# Design review: a minibinder for Immunity protein 52 domain-containing protein

The target was Immunity protein 52 domain-containing protein.

Target sequence: MSITNPQVIDIWVIPTWEPSNIVLIISDHLEWGDKAQQGEHLQLLQDKINTYVAFIESGEIYTEIPGALGKSPLIRINGLYELPEQGEFFIDRAAEVLKEVGIRLEFVLDENETIRNM

Starting binder sequence: SETPLEKEMRFILRNLIGPGWRILELRVEQLAPGIYLVRYVVRAKDDPERIVPDSLTVGFNPELARALQ

All structures and outcomes described here were computed rather than measured, so real binding may differ.

## 1. T57L

Within the binder, the T57L change left predicted affinity for the target about the same. In strand 3, T57 lay against target W12 and shared a backbone hydrogen bond with target I14. Leucine preserved these contacts and added packing against I14, to no clear benefit. The parent sequence kept threonine.

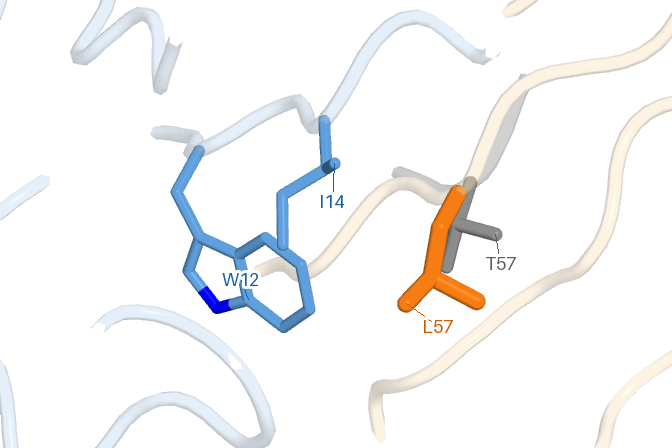
T57L beside target W12 and I14, with the old side chain in gray, the new one in orange and target residues in blue. Each close-up shows one of several predicted models, with close polar atoms joined by dashes; some don't hold up in repeat predictions, and the text doesn't count them.

## 2. I35E

Between the parent sequence and the I35E mutant, neither was the better predicted binder. Glutamate rested against target W12 from strand 2, as isoleucine had, perhaps because its methylene groups could stand in for the hydrophobic side chain. The change was not adopted.

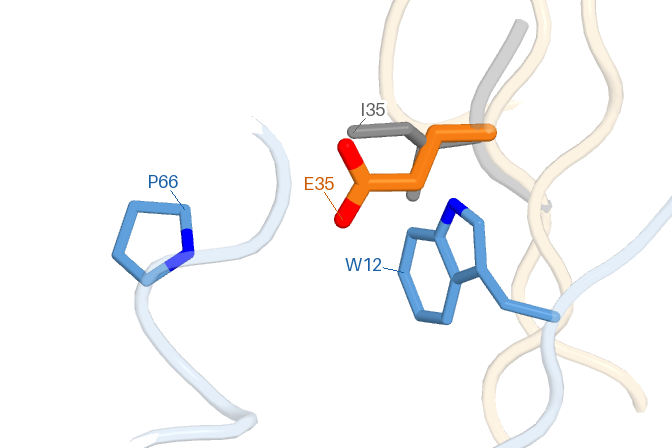
I35E with target W12 and P66.

## 3. S55A

Mutant S55A, set against the parent sequence, was predicted to be about equivalent. This strand 3 residue hydrogen-bonded to target T16 through its backbone, so the serine hydroxyl was probably dispensable. Alanine retained that bond and also paired with the T16 backbone, but was not carried forward.

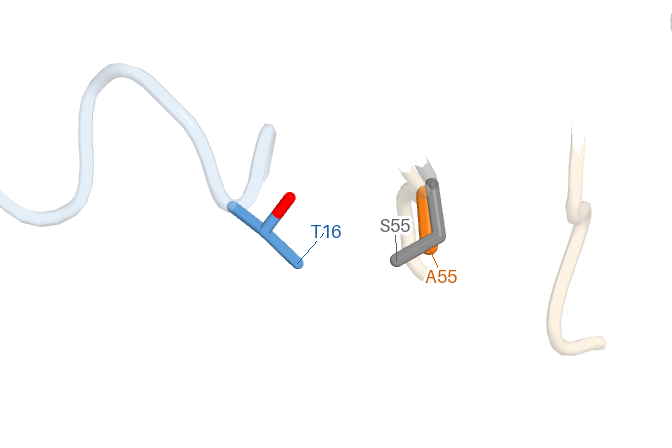
S55A next to target T16.

## 4. P62E

The P62E change did not appreciably alter the binder's expected affinity. Neither proline nor glutamate made lasting contact with the target from this position in helix 2, which may explain the indifference. P62 stayed.

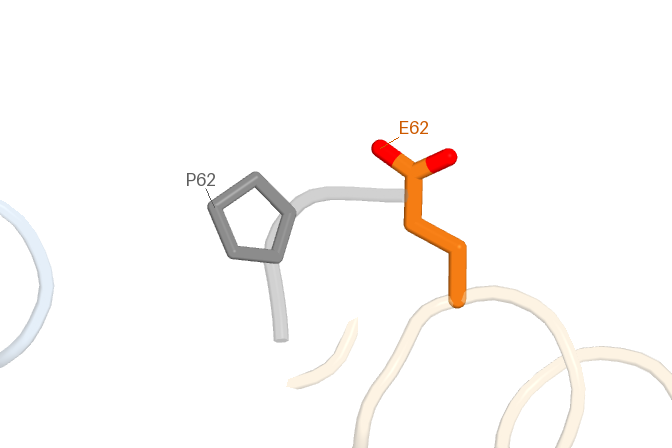
P62E, with the old binder laid onto the new pose and no target residue near enough to draw.

## 5. S55N

Of the parent sequence and the S55N mutant, neither was predicted to bind better, and serine remained. The backbone hydrogen bond to target T16 persisted. Together with S55A, this suggested that the main chain mattered more here than the side chain.

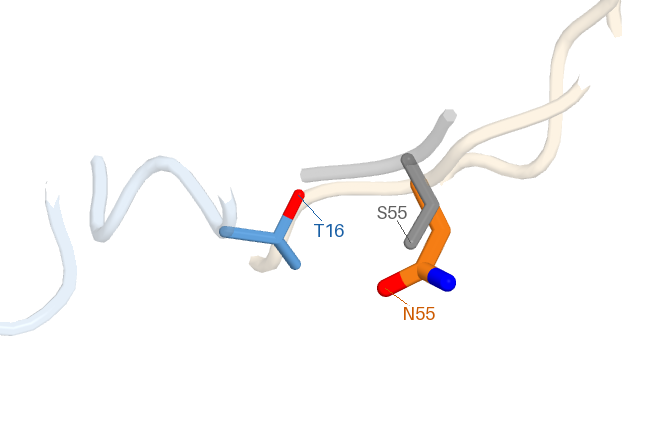
S55N next to target T16.

## 6. I12W

Mutant I12W fared worse than the parent sequence in the prediction and was dropped. Binder I12, in helix 1, had made hydrophobic contact with target I11. The mutant could not be placed reliably on the target, so crowding by the much larger indole ring was only a possible explanation.

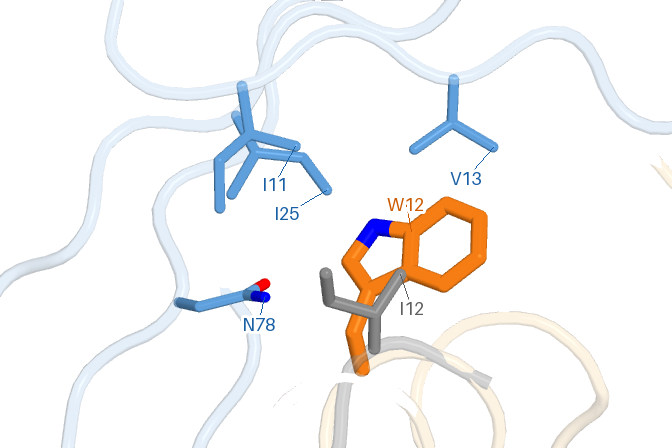
I12W laid onto the parent's pose, with target I11, V13, I25 and N78.

## 7. N61V

The N61V change decreased the binder's predicted affinity and was rejected. From the loop after strand 3, N61 had hydrogen-bonded to the backbone of target I9. Valine's side chain has no polar group for such a bond, a plausible cause of the loss, although the mutant's binding geometry was uncertain.

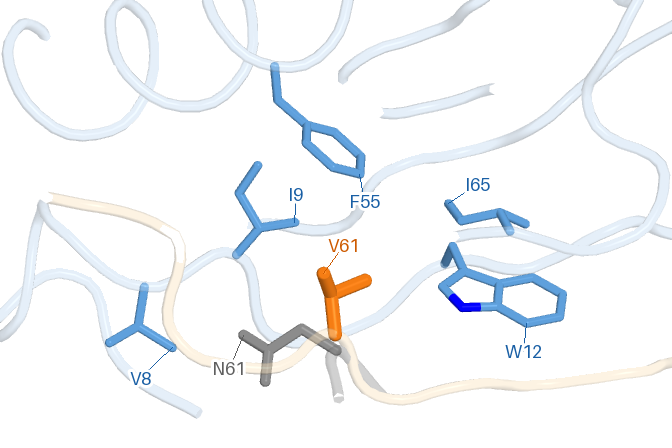
N61V with target V8, I9, W12, F55 and I65.

## 8. G59P

Of the parent sequence and the G59P mutant, the parent was the better predicted binder and was retained. G59, in strand 3, had shared a backbone hydrogen bond with target W12. Proline lacks an amide hydrogen and restricts the backbone, so it may have disrupted strand pairing; no dependable pose was available to confirm this.

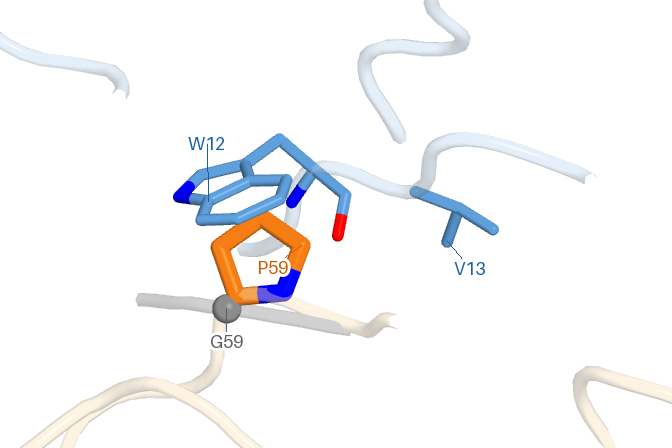
G59P laid onto the parent's pose, with target W12 and V13.

## 9. F60L

Mutant F60L was predicted to be far better than the parent sequence. Like phenylalanine, leucine sat against target I11, while elsewhere in strand 3, binder S55 gained a backbone pairing with target T16. The smaller side chain may have let the strand settle more closely, though S55A had produced that pairing without benefit. F60L was carried forward.

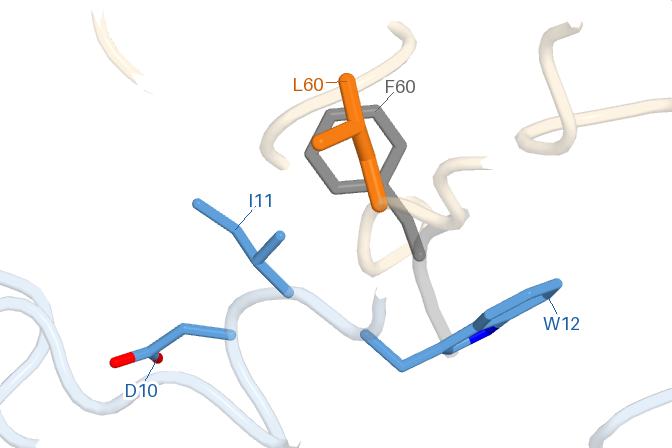
F60L with target D10, I11 and W12.

## 10. F11R

Within the binder, the F11R change greatly increased predicted affinity. F11, in helix 1, had touched target D110 in the starting design but had no consistent partner in the F60L parent. Arginine packed against D110 and formed a salt bridge with it, likely a better match for a carboxylate than a phenyl ring. Binder N61 also gained contact with target D10. The parent sequence became F11R+F60L.

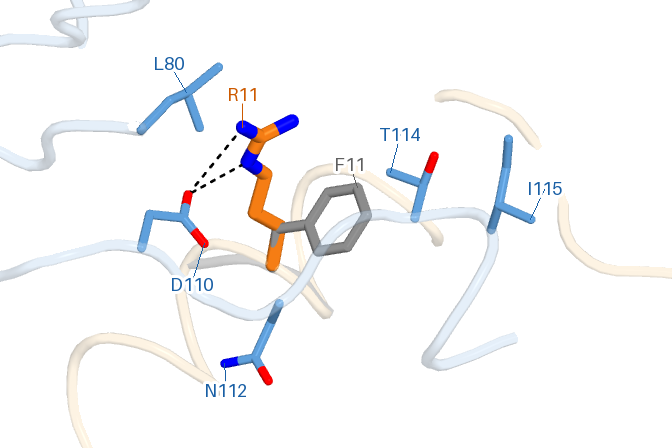
F11R with target L80, D110, N112, T114 and I115.

## 11. G59L

Between the parent sequence and the G59L mutant, the parent was by far the better predicted binder, so glycine stayed. Whereas G59 had paired with the backbone of target W12, the mutant had no trustworthy placement. Leucine can still make backbone hydrogen bonds, and the contacts did not explain the loss.

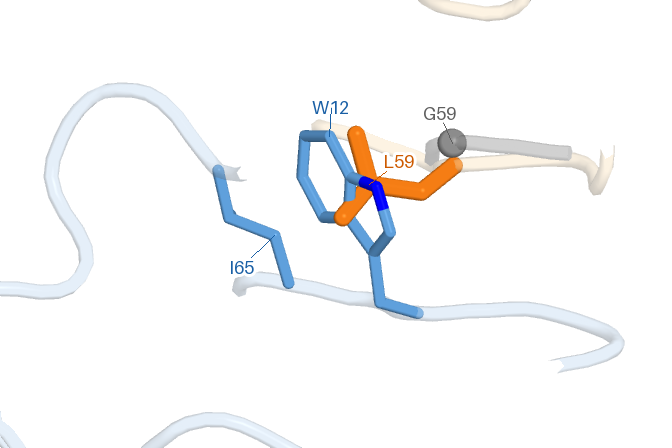
G59L laid onto the parent's pose, with target W12 and I65.

## 12. G59W

Mutant G59W came out roughly level with the parent sequence in the prediction and was not adopted. Tryptophan kept the backbone bond to target W12 and spread across target I9, D10, I11 and W12. Binder I17 gained contact with target W17, while binder I35 lost touch with target W12 and P66. These gains and losses may have cancelled. Since tryptophan was tolerated, size alone could not account for G59L.

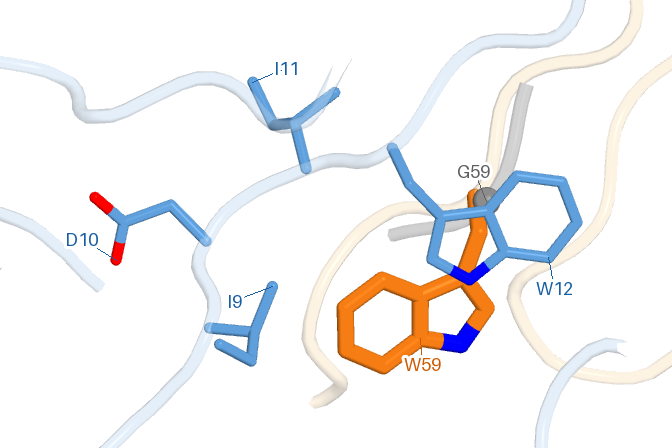
G59W with target I9, D10, I11 and W12.

## 13. R11M

The R11M change lowered the binder's expected affinity. Methionine still touched target D110 but could not form the salt bridge, and binder N61 lost its contact with target D10. This suggested that the charge at position 11 contributed beyond simple packing. Arginine was retained.

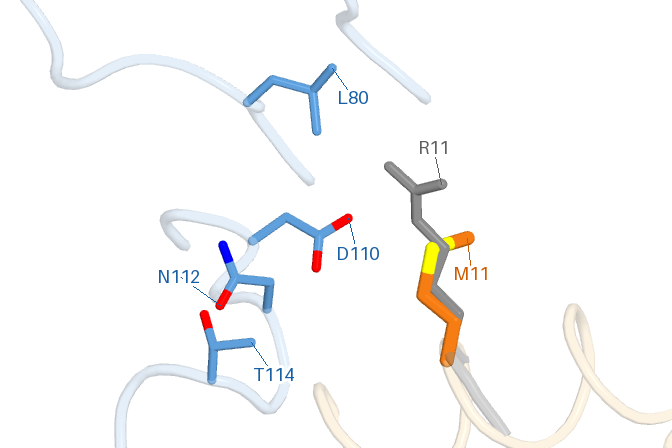
R11M with target L80, D110, N112 and T114.

## 14. L64I

Of the parent sequence and the L64I mutant, neither had a clear edge in predicted binding. In helix 2, leucine touched target M1 and I11, whereas isoleucine touched target M1 and D10. The shifted branch apparently traded contacts of similar value, and L64 stayed.

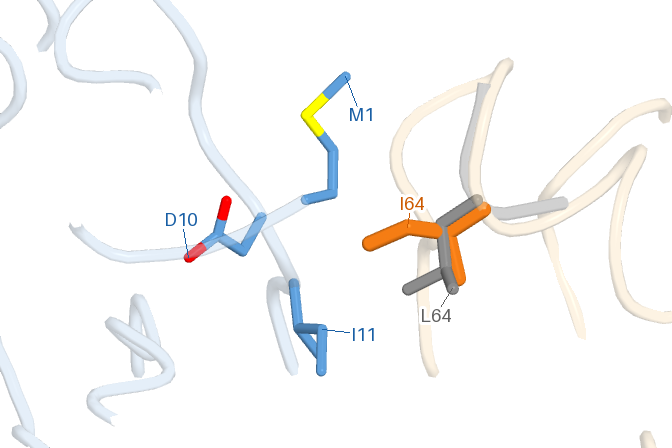
L64I with target M1, D10 and I11.

## 15. Y40F

Mutant Y40F was predicted to be better than the parent sequence. The strand 2 ring remained against target W17, and binder I17 now reached W17 too. Removing the hydroxyl may have favored a more hydrophobic cluster around that tryptophan, although the I17 contact had also appeared in G59W without a net gain. Y40F joined the parent sequence.

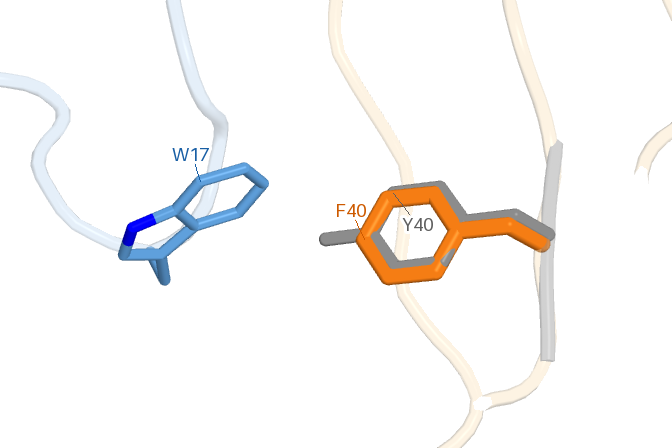
Y40F beside target W17.

## 16. L56E

The L56E change reduced the binder's predicted affinity and was discarded. In strand 3, leucine had nestled against target V13 and W17. Glutamate kept those neighbors and added target P15, but probably paid a price for placing a charge in such nonpolar surroundings.

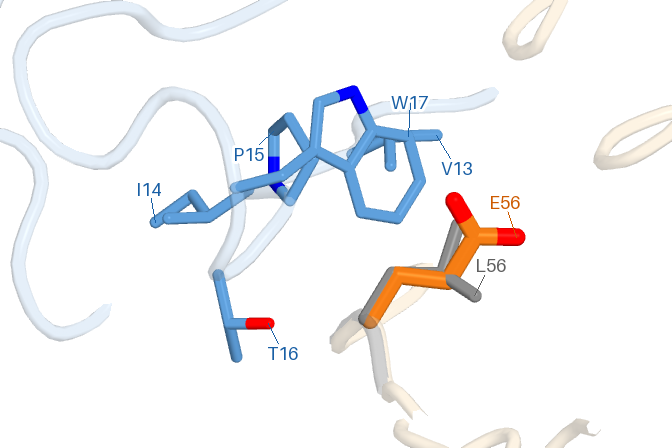
L56E with target V13, I14, P15, T16 and W17.

## What the target wants from a binder

The best design in the series was F11R+Y40F+F60L, which ranked far above the start and had a confidently predicted interface.

Final binder sequence: SETPLEKEMRRILRNLIGPGWRILELRVEQLAPGIYLVRFVVRAKDDPERIVPDSLTVGLNPELARALQ

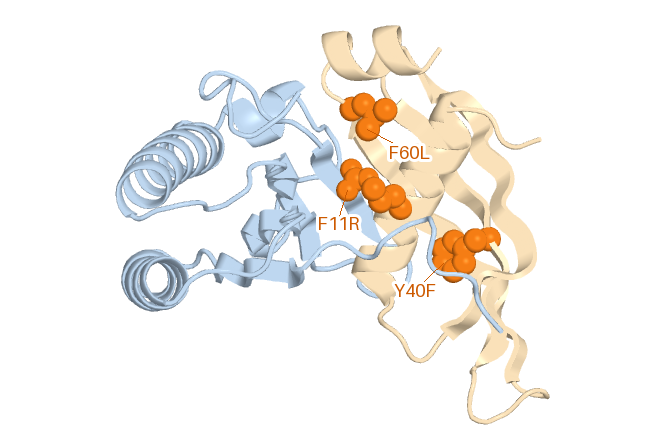
The whole final complex, with the target in pale blue, the binder in pale orange and the side chains of F11R+Y40F+F60L as orange spheres.

The predictions favored an interface built on strand pairing, with the backbones of binder S55, T57, G59 and N61 bonded to target T16, I14, W12 and D10, respectively. Hydrophobic side chains flanked this pairing: binder I12, L60 and L64 covered target I11; binder L16, L56 and V58 met target V13; and binder I17, F40 and L56 gathered around target W17. Leucine was strongly preferred to phenylalanine at binder position 60, and phenylalanine was preferred to tyrosine at 40.

Toward the target's acidic loop, the predictions favored positive charge, specifically binder R11 opposite target D110. Binder R14 also formed a salt bridge with target E111, though its contribution was never tested.

The substitutions tried at binder positions 35, 55, 57, 62 and 64 made little difference. The predictions argued against tryptophan at 12, methionine in place of R11, glutamate at the hydrophobic position 56, and valine in place of the polar N61. At 59, they accepted glycine or tryptophan but disfavored proline and leucine.